# Design review: a minibinder against a protein arginine phosphatase

The binder covers a surface of the low molecular weight protein arginine phosphatase from Bacillota where a helix, bearing an exposed tryptophan among acidic side chains, meets several loops. One of those loops presents a phenylalanine.

Target sequence: MPYIIFVCTGNTCRSVMAEAIMRREKDKLACDLEVASAGLAAVEGAGATPHVQSLLAAEGSDVYAHAARNLDENMVRRADLILVMTRQHREWLIEEFPEAAAKTYLLKEYAGIRDGDPDISDPFGGSWEKYRATLEEIKKCITNIVEKLKGGENNGNCPGL

Starting binder, 93 residues: MKVVFLQFDDDTPEEVVLKAVEAYKEYDIVVAVNPKNKKSFKLKVKLLKELNKNGVQVEEVDDEENAKYIIEKYKLKPVELGGLLIGVAEIPQ

Backbone model:
Amino acid sequence: MPYIIFVCTGNTCRSVMAEAIMRREKDKLACDLEVASAGLAAVEGAGATPHVQSLLAAEGSDVYAHAARNLDENMVRRADLILVMTRQHREWLIEEFPEAAAKTYLLKEYAGIRDGDPDISDPFGGSWEKYRATLEEIKKCITNIVEKLKGGENNGNCPGL
Amino acid sequence: MKVVFLQFDDDTPEEVVLKAVEAYKEYDIVVAVNPKNKKSFKLKVKLLKELNKNGVQVEEVDDEENAKYIIEKYKLKPVELGGLLIGVAEIPQ
């Protein structure tokens, strides 16, 4: 079963958004897909921020039970694909887990989105409009990735990533 | 939850940032507001690792528009050491 992990710093905003949207959208795939999220410096057990909870609820996704966790060696070993939000995230992750270099990509780059900024910035502490814009950007990325997996070189099957 | 926002830049001494983080360790979240920072990435990683060991959540704001919003909303004020702006907030859980 292919395994995708979304990673940000705290595992309370961006990676939670990406996980929730992918869980919703993966039903369009013919294969089983395991989806998780983690942080590079998470406080274990922290909940998703209130804005993230509200925005995802409006999308039909309930993340009330989300508990932040740090990315660990077992998750890295099991992952087929690791998607990070920023170039700094990728550098940090590879410093900690050099073996992950070949399977770690920026979310926007993996989704094929080239709008001049390869990073998805942290909306934390920002306006509600900033959180909403971040969610919409992540939704575009996930939509593209799901379409890529459906129509890929494996004749629409979900590959072993 | 109690959040502290710390704005620093590439010229801010590491020890100034670490002392500020220690002073606010009772807060639930420390947010590094650094809209221009690519030179001090290793400083951020070092800080984040130390804070994570002590259970302090660290977030990073590197978007210039979001940083301007945060500075205004939370009225970040310079401290006497210069170059470090501090703001505090209580956000509902």

At the start, the binder's second helix lies against target Trp92, its second strand meets target Phe124, and its third strand runs past target Thr12 and Asp122. Residues belong to the binder unless marked as the target's. All structures and binding outcomes here are computer predictions, not measurements. Each candidate is built on and compared with the working design, the best so far.

## Valine in place of Leu48, histidine in place of Gln57

With these substitutions, the complex is predicted to form far less readily. In the working design, Leu48 packs against target Trp92 and Gln57 hydrogen-bonds to target Thr12. Shorter valine and ring-shaped histidine may not reproduce those contacts, but the candidate cannot be placed reliably enough to tell.

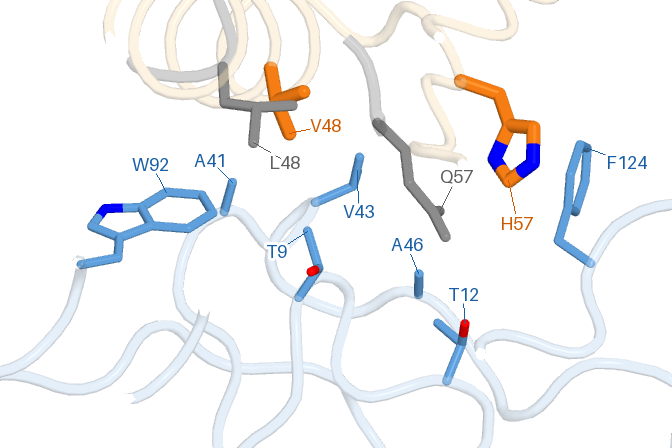
Substitutions at Leu48 and Gln57 near target Trp92 and Thr12, with old side chains gray, new ones orange and target residues blue. Here and below, any dashes link polar atoms that lie close in one sampled model; only those that persist from model to model count as bonds in the text.

## Alanine in place of Asn34 and Val58, serine in place of Asn52, leucine in place of Ile70

This variant is thought to be better able to bind, and becomes the working design. Ser52 still rests on target Ala41 but gives up the hydrogen bond to target Ala42's backbone. Leu70 keeps the contact with target Gly125, while positions 34 and 58 contribute little directly.

Elsewhere, Lys42 gains a salt bridge to target Glu95 and Lys73 bonds to target Gly125's backbone, although the bonds to target Thr12 disappear. The gain may reflect a reseated interface and cannot be assigned to one substitution.

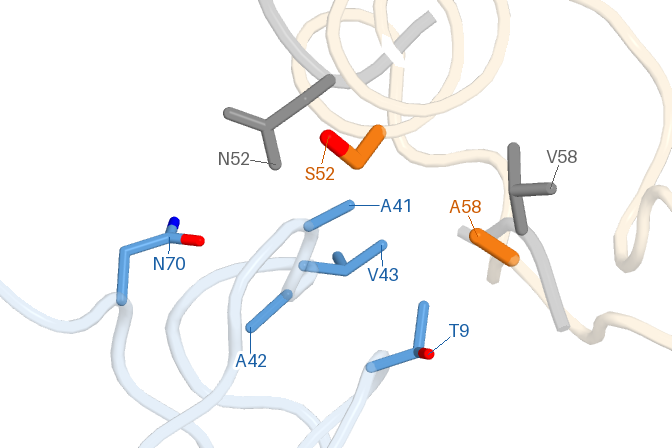
Serine in place of Asn52 and alanine in place of Val58, with target Thr9, Ala41 and Ala42.

## Valine in place of Ala58, aspartate in place of Glu59

Next to the working design, this candidate is predicted to bind about equally well, and it is not adopted. Val58 in the third strand packs against target Ala41. The shorter Asp59 loses target Phe124 while staying near the like-charged target Asp122, so gains and losses may cancel.

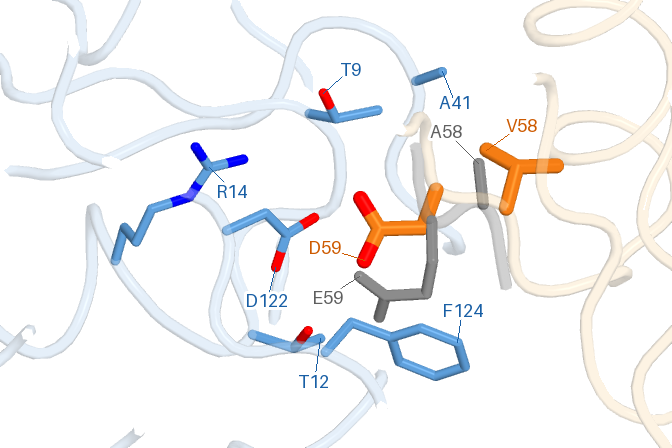
Valine in place of Ala58 and aspartate in place of Glu59, with target Ala41, Asp122 and Phe124.

## Alanine in place of Ser52, asparagine in place of Leu70

If these substitutions are made, binding is likely to be poorer. Ala52 preserves the contact with target Ala41. In the third helix, polar Asn70 loses leucine's packing against target Gly125 and only grazes target Phe124, which is the more visible cost.

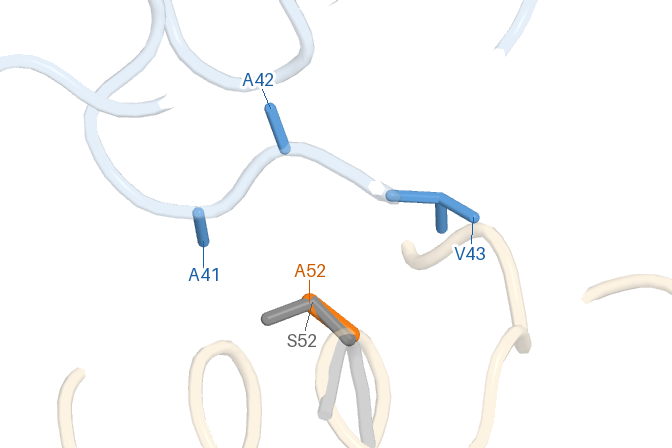
Alanine in place of Ser52, beside target Ala41, Ala42 and Val43.

## Arginine in place of Val31, aspartate in place of Val45 and Ser52, asparagine in place of Gln93

Given these changes, the model expects greatly diminished binding. No dependable pose emerges. Val31, Val45 and Ser52 lie against target Phe124, Trp92 and Ala41 respectively in the working design, and burying charges on such nonpolar partners is probably costly. Gln93 has no lasting contact to lose.

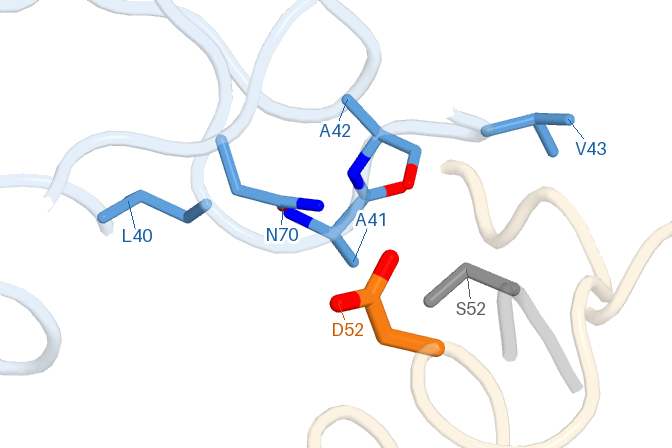
Aspartate in place of Ser52, laid onto the earlier design's pose near target Leu40 and Ala41.

## Alanine in place of Val31, arginine in place of Lys49

The bottom line on this pair is poorer predicted binding. Ala31 scarcely reaches target Phe124, which valine packs against. Arg49 keeps the salt bridge to target Glu96 but trades contact with target Trp92 for a bond to target Leu40's backbone. Thinner packing on both aromatic rings may explain the decline.

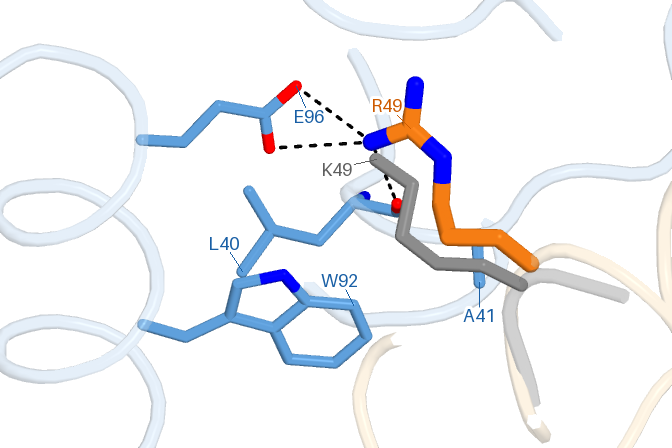
Arginine in place of Lys49, with target Leu40, Trp92 and Glu96.

## Arginine in place of Val45, glutamine in place of Glu60

With this pair, the complex is expected to form much less readily. Arg45 still touches target Trp92 and adds a salt bridge to target Glu95. In the third strand, Glu60's hydrogen bonds to target Thr9, His89 and Asp122 give way to a glutamine bond to target Gln88. The new salt bridge apparently cannot make up for that network, though arginine may carry its own cost.

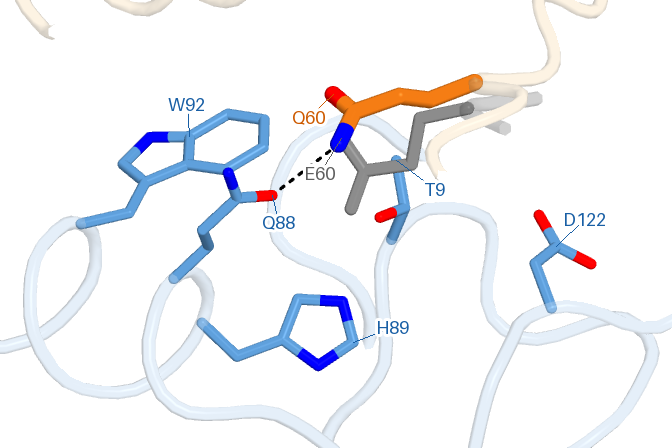
Glutamine in place of Glu60, with target Thr9, Gln88, His89 and Asp122.

## Methionine in place of Lys44, isoleucine in place of Val45

These substitutions are thought to leave the binder better able to bind, and both are carried forward. Met44 drops lysine's hydrogen bond to target Gln88 and makes no lasting contact. Ile45, one carbon larger than valine, reaches target Leu40 as well as Trp92. Fuller nonpolar packing is a plausible cause, as is Lys36 no longer sitting near the like-charged target Arg87.

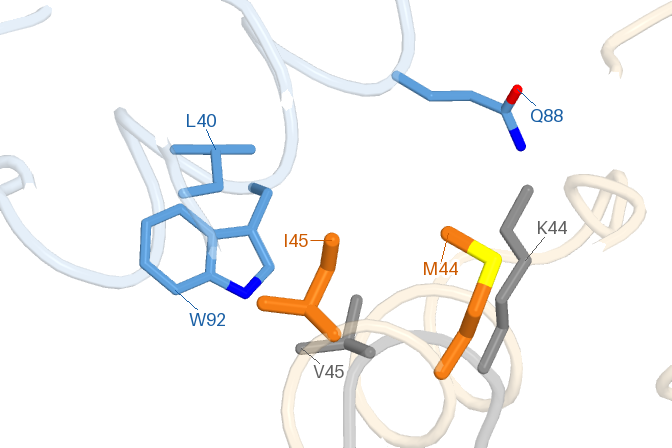
Methionine in place of Lys44 and isoleucine in place of Val45, with target Leu40, Gln88 and Trp92.

## Glycine in place of Val31, tyrosine in place of Phe41, valine in place of Glu59, glutamine in place of Leu70

Against the working design, this candidate is predicted to bind worse. Gly31 loses target Phe124, and Gln70 exchanges packing on target Gly125 for a bond to target Phe124's backbone. Tyr41 keeps its packing and adds a bond to target Gln88's backbone, while Val59 removes a charge near target Asp122. The lost nonpolar contacts seem to outweigh these gains.

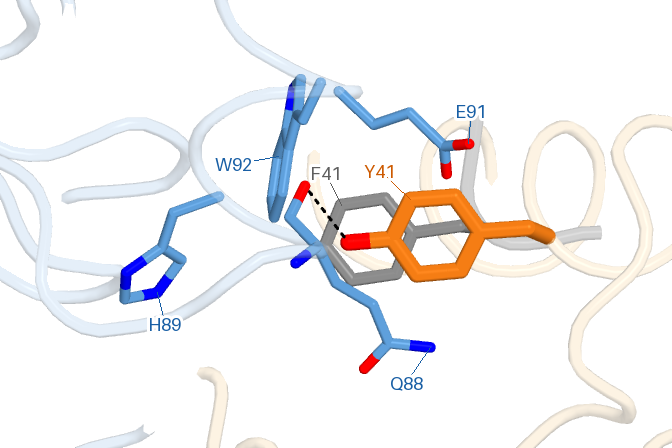
Tyrosine in place of Phe41, with target Gln88, Glu91 and Trp92.

## Lysine in place of Pro13 and Asp62

With both lysines, binding is likely to be better, and this becomes the working design. Position 13 stays clear of the target. In its loop, Asp62 bonds to target Ser121 but sits near the like-charged target Asp119, whereas Lys62 forms a salt bridge with target Asp117. Turning repulsion into attraction is the likelier cause, though it is not tested alone.

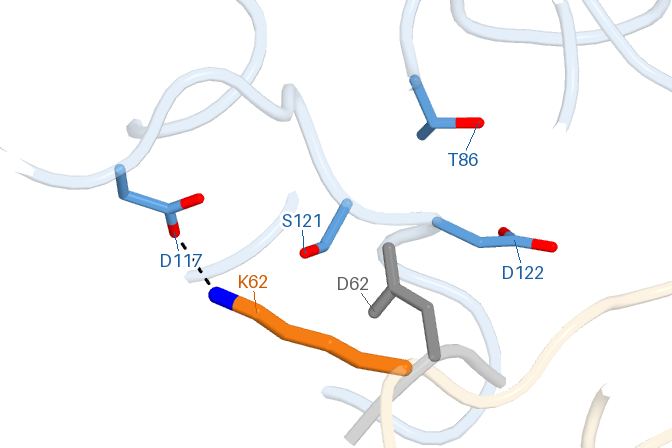
Lysine in place of Asp62, with target Asp117, Ser121 and Asp122.

## Glutamine in place of Lys38, methionine in place of Ile45 and Leu48, glutamate in place of Gln57

Given this set, the model expects diminished binding. Met45 stays on target Trp92, but Met48 leaves the ring that leucine packs against. Gln38 remains marginal, and Glu57 settles against target Val43. Flexible methionines may hold the tryptophan less snugly than branched side chains do.

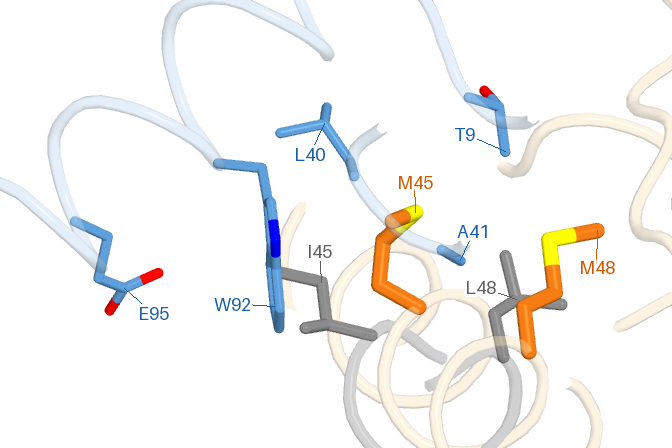
Methionine in place of Ile45 and Leu48, with target Thr9, Ala41 and Trp92.

## Glutamate in place of Lys42, lysine in place of Glu60

The bottom line on these charge reversals is far poorer predicted binding. The model finds no trustworthy placement. In the working design, Lys42 pairs with target Glu95 and Glu60 with target Arg14, so both salt bridges would presumably become repulsions.

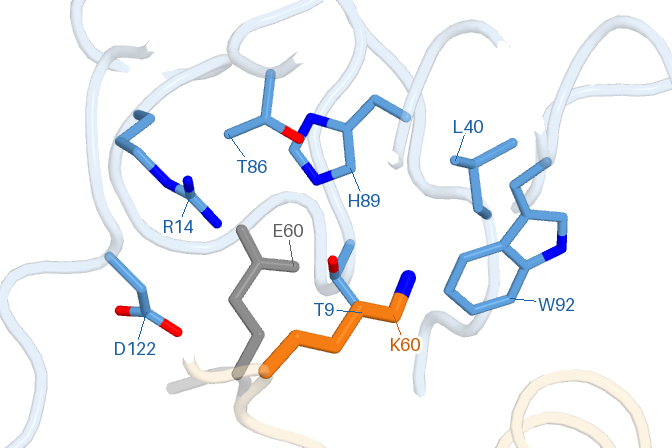
Lysine in place of Glu60, laid onto the earlier design's pose near target Thr9, Arg14 and His89.

## Tyrosine in place of Phe41, alanine in place of Ile45, arginine in place of Glu59, histidine in place of Tyr74

With these four substitutions, the complex is predicted to form less readily. Tyr41 again bonds to target Gln88's backbone, Ala45 offers target Trp92 less surface, and His74 loses a faint contact with target Gly125. Arg59 lies against target Asp122 and Phe124, but its neighbor Glu60 loses its links to target Arg14, His89 and Asp122. That indirect loss may matter most.

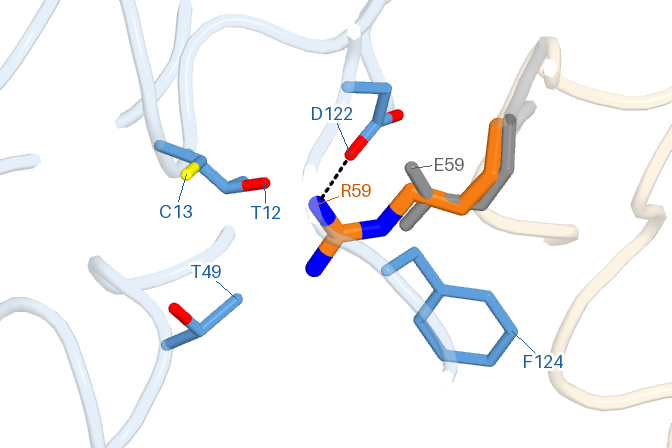
Arginine in place of Glu59, with target Thr12, Asp122 and Phe124.

## Isoleucine in place of Ser52, asparagine in place of Lys73

This variant is thought to be far less able to bind. Its pose is too uncertain to show why. Branched isoleucine may crowd target Ala41, where serine fits, and asparagine may be too short to keep lysine's bond to target Gly125's backbone.

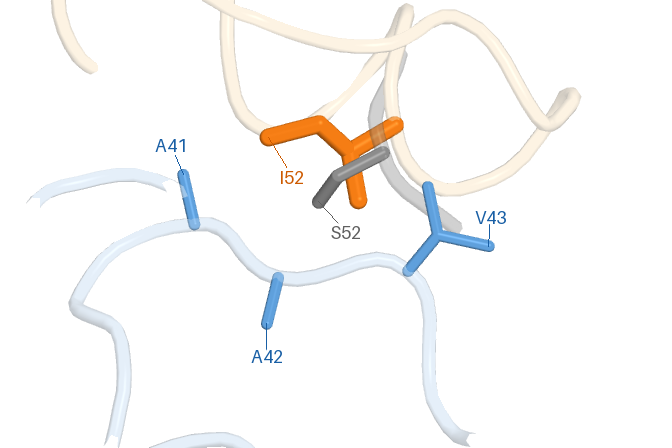
Isoleucine in place of Ser52, beside target Ala41, Ala42 and Val43.

## Tryptophan in place of Phe41, glutamine in place of Glu60

Compared with the working design, this candidate is predicted to bind worse. Trp41 packs against target Glu91 and Trp92 but loses target Gln88. Neutral Gln60 keeps its backbone bond to target Asp122 and bonds to target Gln88, yet gives up target Thr9, Arg14 and His89. This again suggests that the site prefers a carboxylate.

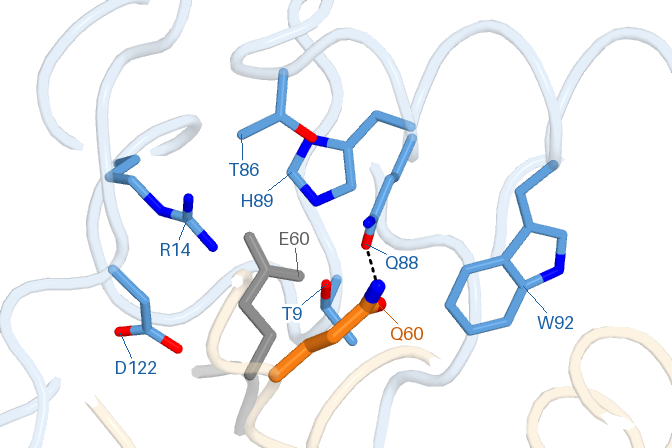
Glutamine in place of Glu60, with target Thr9, Arg14, Gln88 and His89.

## What the target wants from a binder

The best design overall is the candidate that introduces Lys13 and Lys62, and it also carries Ala34, Met44, Ile45, Ser52, Ala58 and Leu70. Its interface is modelled with confidence, and its predicted binding is far better than the starting binder's.

Final binder: MKVVFLQFDDDTKEEVVLKAVEAYKEYDIVVAVAPKNKKSFKLMIKLLKELSKNGVQAEEVKDEENAKYLIEKYKLKPVELGGLLIGVAEIPQ

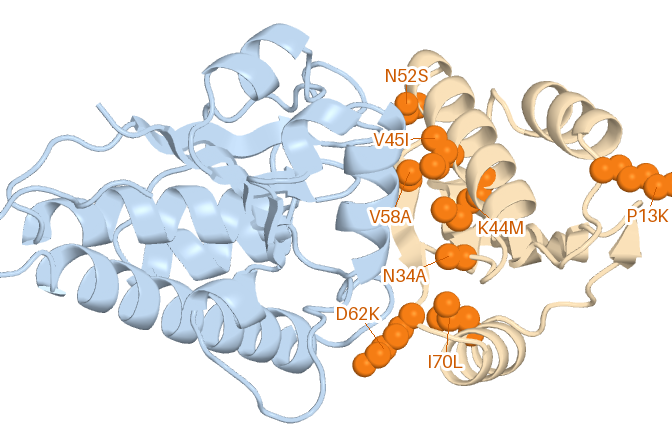
The final complex, with the target pale blue, the binder pale orange and side chains that differ from the start as orange spheres.

The predictions favor nonpolar cover for both aromatic rings: Phe41, Ile45 and Leu48 on target Trp92, and Ile29 and Val31 on target Phe124. They favor a carboxylate at position 60, facing target Thr9, Arg14 and His89. Lysines at 42, 49 and 62 answer target Glu95, Glu96 and Asp117, while Lys73 reaches target Gly125's backbone. Serine suits position 52, beside target Ala41, and leucine suits position 70.

The changes to avoid are shrinking or charging the residues on those rings, making position 70 polar, and neutralizing or reversing Glu60. Because every candidate combines substitutions, these single-position preferences remain inferences.